# Substitutions in a nanobody against a HigA antitoxin

The starting design was a nanobody modelled against a HigA family addiction module antitoxin from Pseudomonadota, possibly a single domain of that protein.

Target: MTSLQVPVHPGEILKHEFLDELGLSAGRLARHIHVPRTRIERLVKEETSMTVDTATRLSKAFGTSVEFWINL

Starting design: QVKLQESGGGLVQPGESLTLSCAVSVRIATPGIMGWYRQAPGKQREMVASIIYSGLEFYLDSVKGRFTVSRDNTKNTVKLQMNSLKPEDTAIYYCNALVLSTSYPRRYWGQGTQVTVSS

The predicted pose of the binder on its target:
């Protein structure tokens, strides 16, 4: 879940620390991890929650644990 | 704790090549993103090249086709092959790693290595 002082949706972390920082589009990420582009777009817009499936796929792309994404 | 050690900078003439290397200490899991930033006097630090754990590469437009980033996930090293160097590439180059093993991502920086391309 989000931090105690400022709520932080996992989509916000994905957008700011990954997509914007790398110049990586939602579409390119979606193609890389084999999900529909709209799944990434909605997550970045904070319209949907982080799912275990998405967290698993992100963990393989970025070398994280699944728990990193789920526990935000 | 994470430590980054750069090597490979120097003074070169236009058109020449350099290879930068950065070793990331192995106390934690392989960083999710490794890469290179640069800062010239009077300018903001800018991302030059990055590479994620799964191998996707990202480049500043002005270096595409000239620079190549690579990483070795076994050794936790990232390299930047810089070809066809130009005077505008002169800057301090910083190794960077994004570590994702905590609840919040942390970005770590090396001390920097100077690259100077004579005019």
């Amino acid at each position: 879940m989000t931090s105690l002082q400022v709520p932080v949706h996992p989509g916000e972390i994905l957008k700011h620390e990954f997509l914007d920082e790398l110049g990586l589009s939602a579409g390119r990420l979606a193609r890389h991890i084999h999900v529909p582009r709209t799944r990434i777009e909605r997550l970045v817009k904070e319209e949907t929650s982080m799912t275990v499936d998405t967290a698993t796929r992100l963990s393989k792309a970025f070398g994280t644990s699944v728990e990193f994404w789920i526990n935000l | 704790q994470v430590k980054l050690q750069e090597s490979g900078g120097g003074l070169v003439q236009p058109g020449e090549s350099l290879t930068l290397s950065c070793a990331v200490s192995v106390r934690i899991a392989t960083p999710g993103i490794m890469g290179w930033y640069r800062q010239a006097p009077g300018k903001q630090r800018e991302m030059v090249a990055s590479i994620i754990y799964s191998g996707l590469e990202f480049y500043l437009d002005s270096v595409k086709g000239r620079f190549t980033v690579s990483r070795d996930n076994t050794k936790n090293t990232v390299k930047l092959q810089m070809n066809s160097l130009k005077p505008e590439d002169t800057a301090i180059y910083y190794c960077n790693a994004l570590v994702l093993s905590t609840s919040y991502p942390r970005r770590y920086w090396g001390q920097g290595t100077q690259v100077t391309v004579s005019s």

Residues are numbered sequentially along each chain, not by an antibody scheme. Nothing was measured at the bench: structures and effects alike were computed.

The binder sat on a largely helical surface. In CDR2, Ile52 and Tyr53 rested on target Phe62, Ser54 hydrogen-bonded to target His32 and Ala61, and Phe58 covered target Leu22, Leu24 and Arg28. CDR1's Ile33 met target Phe18 and Leu22, while CDR3 spread across target Ile13, Glu17, Phe18, Glu21, Thr64 and Phe68. Each step was compared with the working design, the best found up to then.

## Step 1: S54T and L100F

S54T with L100F likely made a looser binder than the start. Thr54 kept serine's hydrogen bonds, and Phe100 in CDR3 met target Phe18, Thr64 and Phe68 as leucine had. Binder Leu98 lost target Phe18, so the added bulk may have disturbed nearby packing. Neither substitution was kept.

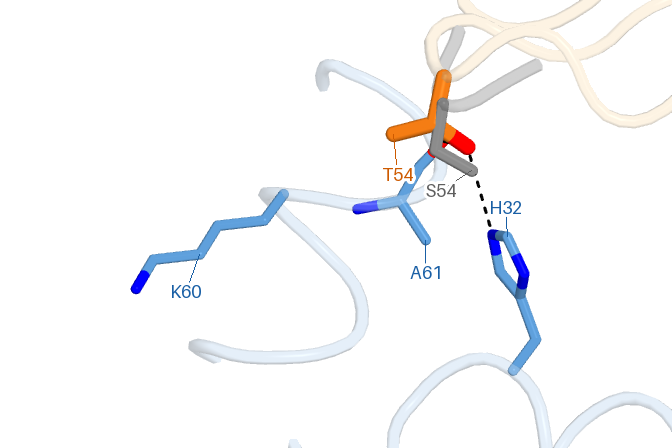
S54T beside target His32, Lys60 and Ala61, with the old side chain gray, the new one orange and target residues blue. The close-ups each come from a single predicted structure, whose polar contacts are dashed; the discussion ignores those that don't recur across predictions.

## Step 2: I52V and S54T

With I52V and S54T, predicted binding went down. The shorter Val52 still reached target Phe62, but this time Thr54 lost the hydrogen bond to target His32 and the backbone pairing with Ala61, suggesting a less well seated CDR2. The working design stood.

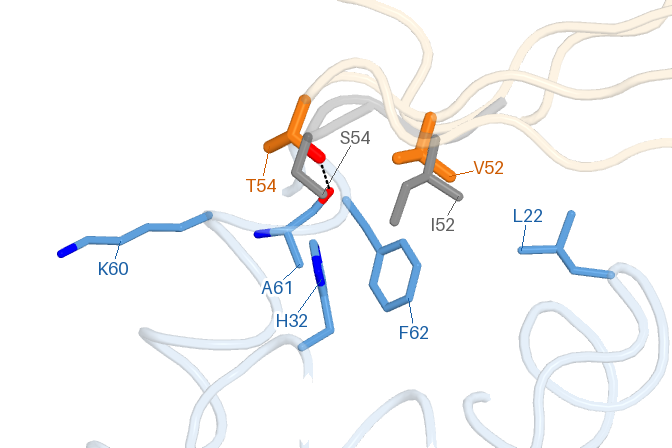
I52V and S54T near target Leu22, His32, Ala61 and Phe62.

## Step 3: S54D and P105V

With S54D and P105V, predicted binding improved. Asp54 kept the hydrogen bond to target His32 and now also lay against it; a carboxylate is a natural partner for histidine. In CDR3, Val105 traded proline's contact with target Ile13 for Glu17, retaining Phe68. Either could have helped, and both entered the working design.

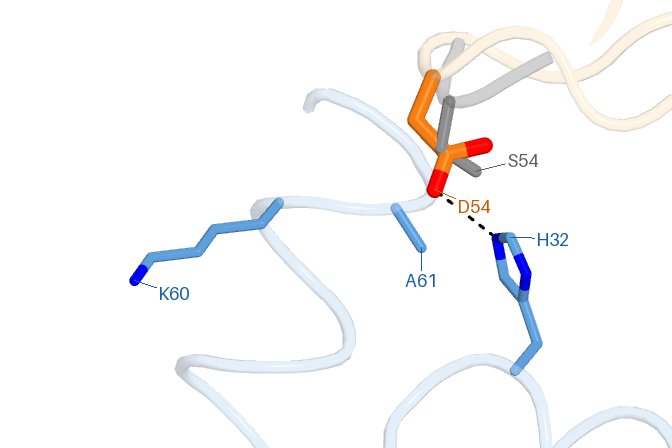
S54D beside target His32, Lys60 and Ala61.

## Step 4: D54S and F58V

D54S with F58V likely left the binder neither tighter nor looser. Ser54 regained its earlier bonding, and Val58 held target Leu22 and Leu24 but not Arg28. Binder Ile33 picked up target Phe62, and binder Leu56 reached target Leu24, perhaps offsetting the loss. The pair was not adopted.

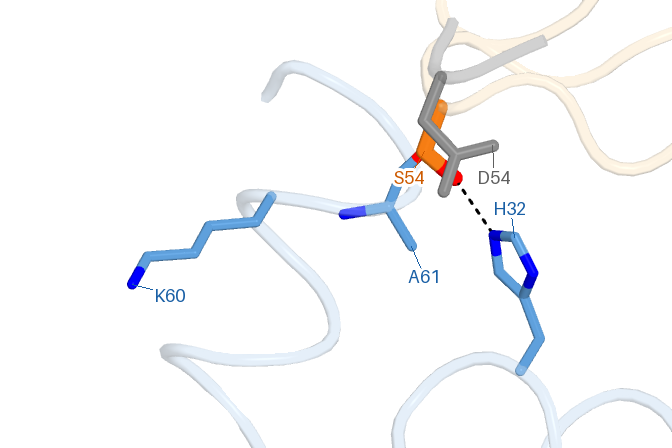
D54S beside target His32, Lys60 and Ala61.

## Step 5: G32K and R107Q

Under G32K and R107Q, computed binding fell sharply. In CDR1, Gly32 had only grazed target Phe62, whereas Lys32 reached target Gly63 and Thr64. Gln107 in CDR3 exchanged arginine's salt bridge with target Glu17 for a hydrogen bond to Glu21. Binder Ile33 and Val105 lost target Phe18 and Phe68 respectively, possibly the greater cost. Both substitutions were dropped.

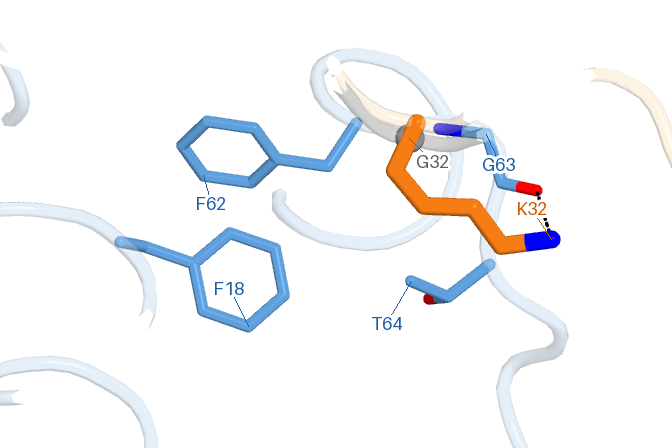
G32K near target Phe18, Phe62, Gly63 and Thr64.

## Step 6: I52T and L98D

With I52T and L98D, predicted binding weakened greatly. Thr52 kept target Phe62 but lost Ala61, which isoleucine had by then reached. In CDR3, Leu98 had touched target Phe18, while Asp98 found no stable partner. Polar groups probably suited this hydrophobic surface poorly, and the working design stayed.

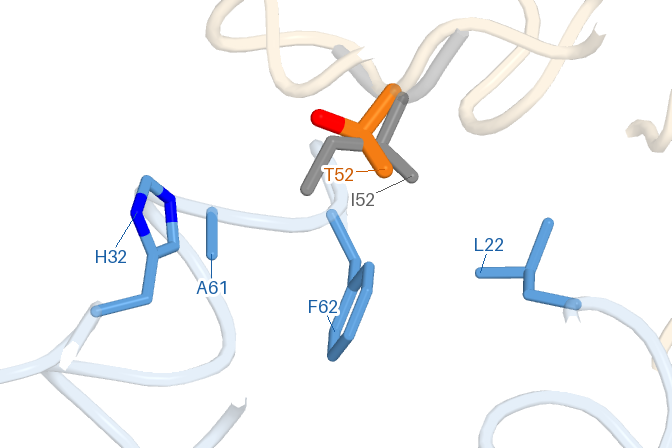
I52T near target Leu22, His32, Ala61 and Phe62.

## Step 7: F58I and V105I

F58I with V105I likely made a tighter binder. Ile105, one carbon larger than valine, added target Phe18 to Glu17 and Phe68. Ile58 retained only target Leu22, but binder Leu56 took over target Leu24 and binder Ile33 gained target Phe62, as in step 4. Better hydrophobic fit was a plausible cause, and both were carried forward.

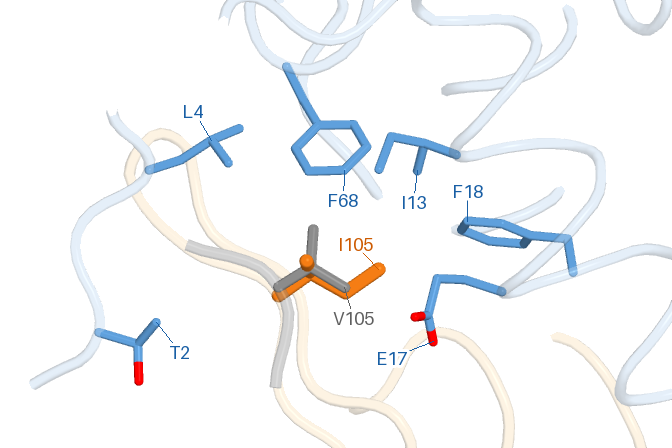
V105I among target Thr2, Leu4, Ile13, Glu17, Phe18 and Phe68.

## Step 8: I52V and Y53F

Predicted binding went down with I52V and Y53F. Phe53 lay against target Phe62 and Gly63 just as tyrosine had, while Val52 lost target Ala61. That pointed tentatively to the shorter side chain, though the missing hydroxyl could also have mattered. Neither was kept.

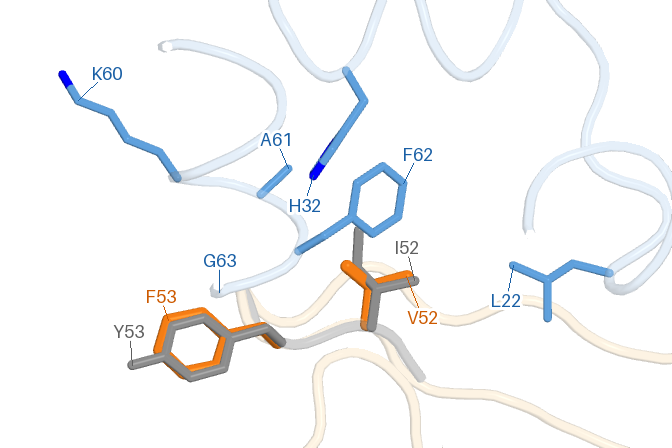
I52V and Y53F near target His32, Ala61, Phe62 and Gly63.

## Step 9: S50W and I52V

With S50W and I52V, modelled binding weakened markedly. In CDR2, Ser50 had scarcely reached target Leu22; Trp50 pressed against it, and binder Ile58 gained target Leu24. Val52 again lost target Ala61. The contacts did not explain so large a drop, though tryptophan may have crowded the site. The pair was discarded.

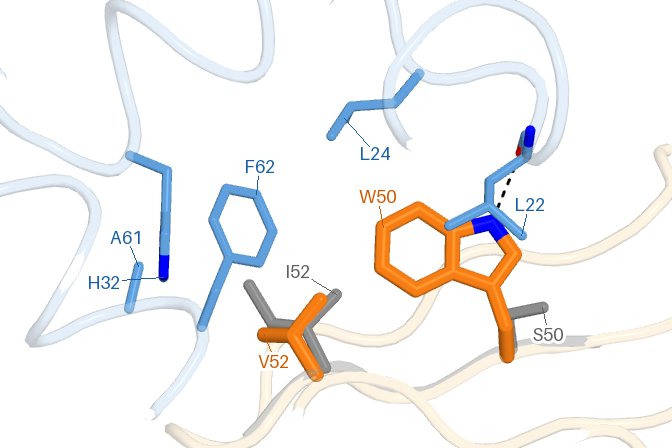
S50W and I52V near target Leu22, Leu24, Ala61 and Phe62.

## Step 10: Y53D and S101L

Y53D with S101L likely loosened binding. Asp53 stayed against target Phe62 and Gly63 and paired with the Ala61 backbone, but put a charge where a ring had been. In CDR3, Ser101 had brushed target Phe68, yet Leu101 made no lasting contact, and binder Leu100 lost target Phe18. Thinner aromatic coverage may have been responsible. The working design stood.

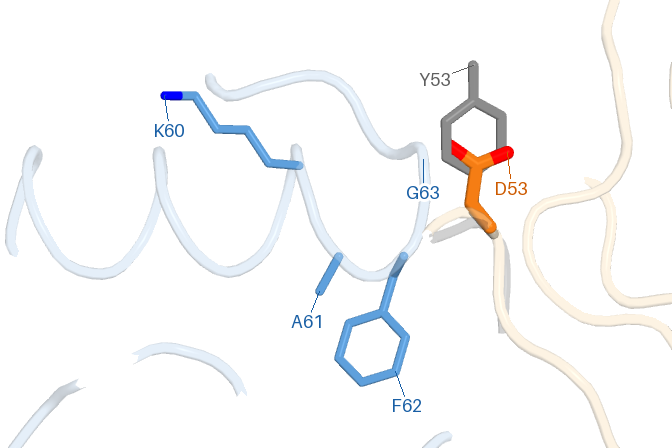
Y53D beside target Lys60, Ala61, Phe62 and Gly63.

## Step 11: G32D and I52V

With G32D and I52V, computed binding declined. Asp32 touched target Phe62 more fully than glycine and hydrogen-bonded to the Thr64 backbone. However, Val52 lost target Ala61, and binder Ile33 and Leu56 surrendered their gains from step 7. New contacts from binder Ile105 to target Thr2 and Ile13 apparently did not compensate, and neither substitution was retained.

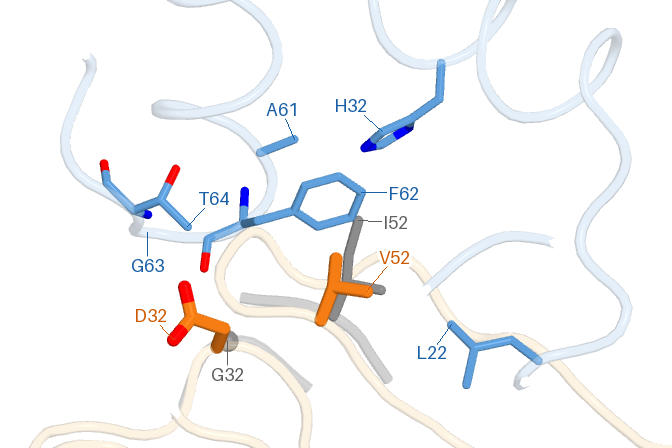
G32D and I52V near target Ala61, Phe62, Gly63 and Thr64.

## Step 12: D54A and L56V

With D54A and L56V, predicted binding weakened substantially. Ala54 kept the backbone pairing with target Ala61 but could not hydrogen-bond to His32. The shorter Val56 still touched target His32 but no longer reached Leu24. CDR2 thus lost polar and hydrophobic support together, and both substitutions were set aside.

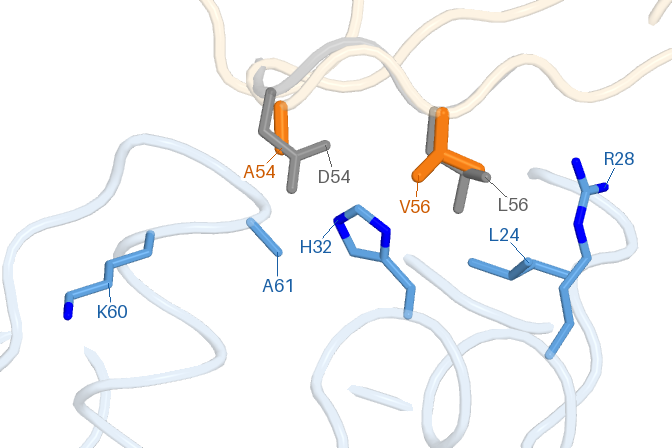
D54A and L56V near target Leu24, Arg28, His32 and Ala61.

## Step 13: Y53R and R107Y

Y53R with R107Y likely made a much looser binder. Arg53 met target Phe62 and Gly63 as tyrosine had, but brought a flexible, charged side chain to a largely nonpolar spot. Tyr107 hydrogen-bonded to target Glu17, without arginine's salt bridge or its contact with Glu21. Their shares could not be separated, and neither was kept.

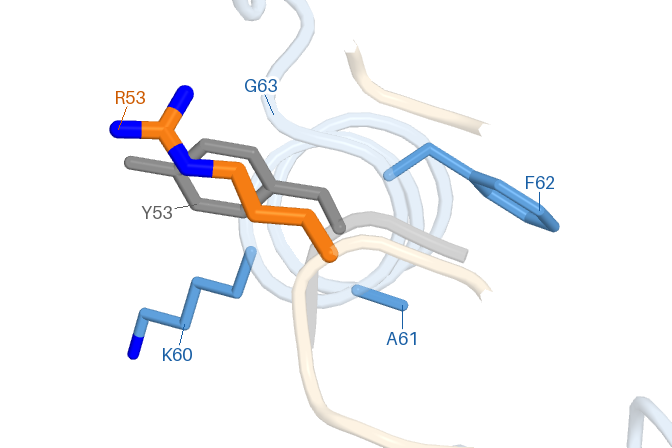
Y53R beside target Lys60, Ala61, Phe62 and Gly63.

## Step 14: L100F and R107G

Predicted binding went up with L100F and R107G. Phe100 kept leucine's partners, target Phe18, Thr64 and Phe68, while Gly107 gave up target Glu17 and Glu21. Binder Ile33 and Leu98 lost target Phe18, and framework Met47 lost target Leu22. These changes did not explain the gain. Since L100F had fared worse alongside S54T, context may have mattered, with glycine perhaps letting CDR3 settle differently. Both joined the working design.

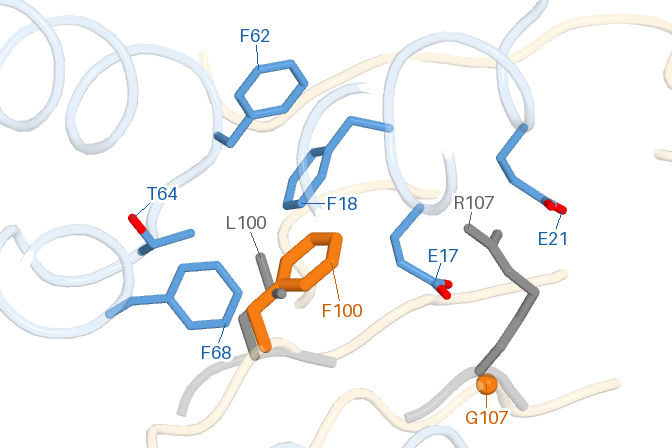
L100F and R107G near target Glu17, Phe18, Glu21, Thr64 and Phe68.

## Step 15: I33L and Y53S

With I33L and Y53S, modelled binding weakened steeply. Leu33 kept target Leu22 but lost Phe62. Ser53 hydrogen-bonded to the backbone of target Ala61 and Gly63, but lacked tyrosine's packing against Phe62 and Gly63. Uncovering target Phe62 was the likely cost, and the pair was dropped.

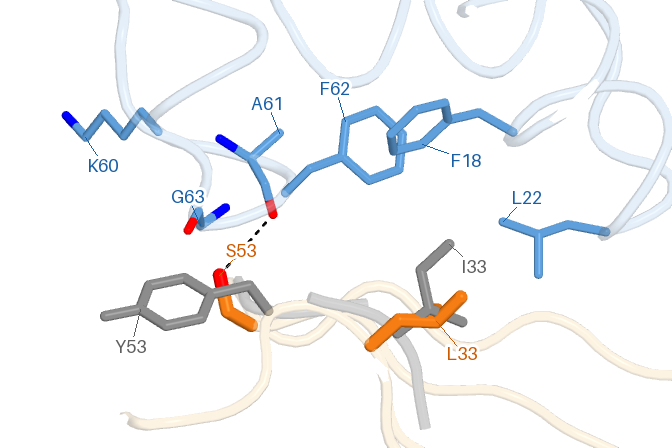
I33L and Y53S near target Leu22, Ala61, Phe62 and Gly63.

## Step 16: I28D and I58R

I28D with I58R likely loosened binding. Binder position 28, in CDR1, made no stable contact with either side chain. Arg58 left target Leu22 for Gly23 and Leu24, bringing its positive charge near target Arg28, which lost its hydrogen bond to the backbone of binder Glu57. Binder Phe100 also exchanged target Phe68 for Phe62. Charge repulsion was a plausible cause, and neither substitution was kept.

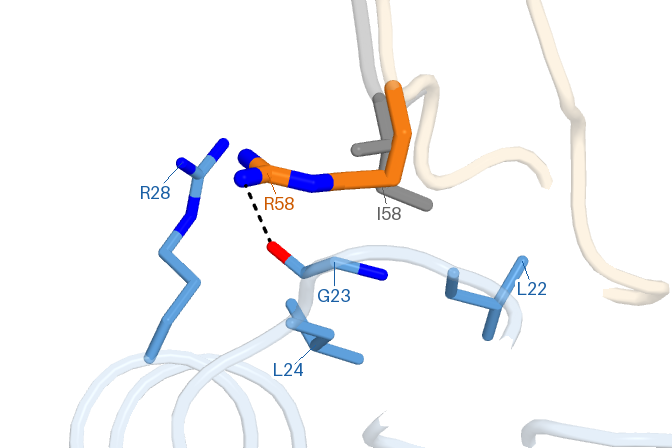
I58R near target Leu22, Gly23, Leu24 and Arg28.

## The final design

The best design came from step 14, carrying S54D, F58I, L100F, P105I and R107G relative to the start. It was predicted to bind far better, with a confidently modelled interface.

Final design: QVKLQESGGGLVQPGESLTLSCAVSVRIATPGIMGWYRQAPGKQREMVASIIYDGLEIYLDSVKGRFTVSRDNTKNTVKLQMNSLKPEDTAIYYCNALVFSTSYIRGYWGQGTQVTVSS

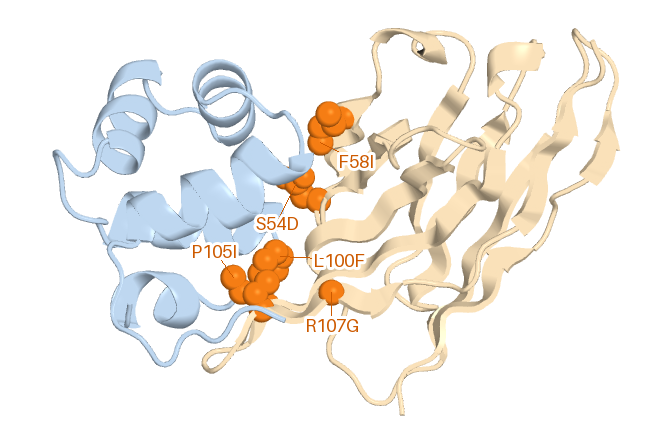
The final complex, with the target pale blue, the binder pale orange and side chains differing from the start as orange spheres.

## What this target wants

Because substitutions came in pairs, single-position preferences remained inferences. The predictions favored hydrophobic cover for target Leu22 and Phe62, supplied by binder Ile33, Ile52, Tyr53 and Ile58, with Leu56 reaching target Leu24. At binder position 54 they favored a hydrogen-bond partner for target His32, preferably aspartate, although serine remained plausible.

In CDR3 they favored Phe100 against target Phe18 and Phe68, together with Gly107, and isoleucine at 105. Final binder residues 103 to 106 also lay along the target's N-terminus, with backbone hydrogen bonds to Thr2 and Leu4. The salt bridge to target Glu17 appeared dispensable.

The predictions disfavored pairs that shortened binder Ile52, replaced Tyr53, put threonine or alanine at 54, placed charge at 32 or 98, introduced tryptophan at 50, or set arginine at 58 beside target Arg28. Overall, they favored well-fitted nonpolar side chains around the target's phenylalanines over extra polar contacts.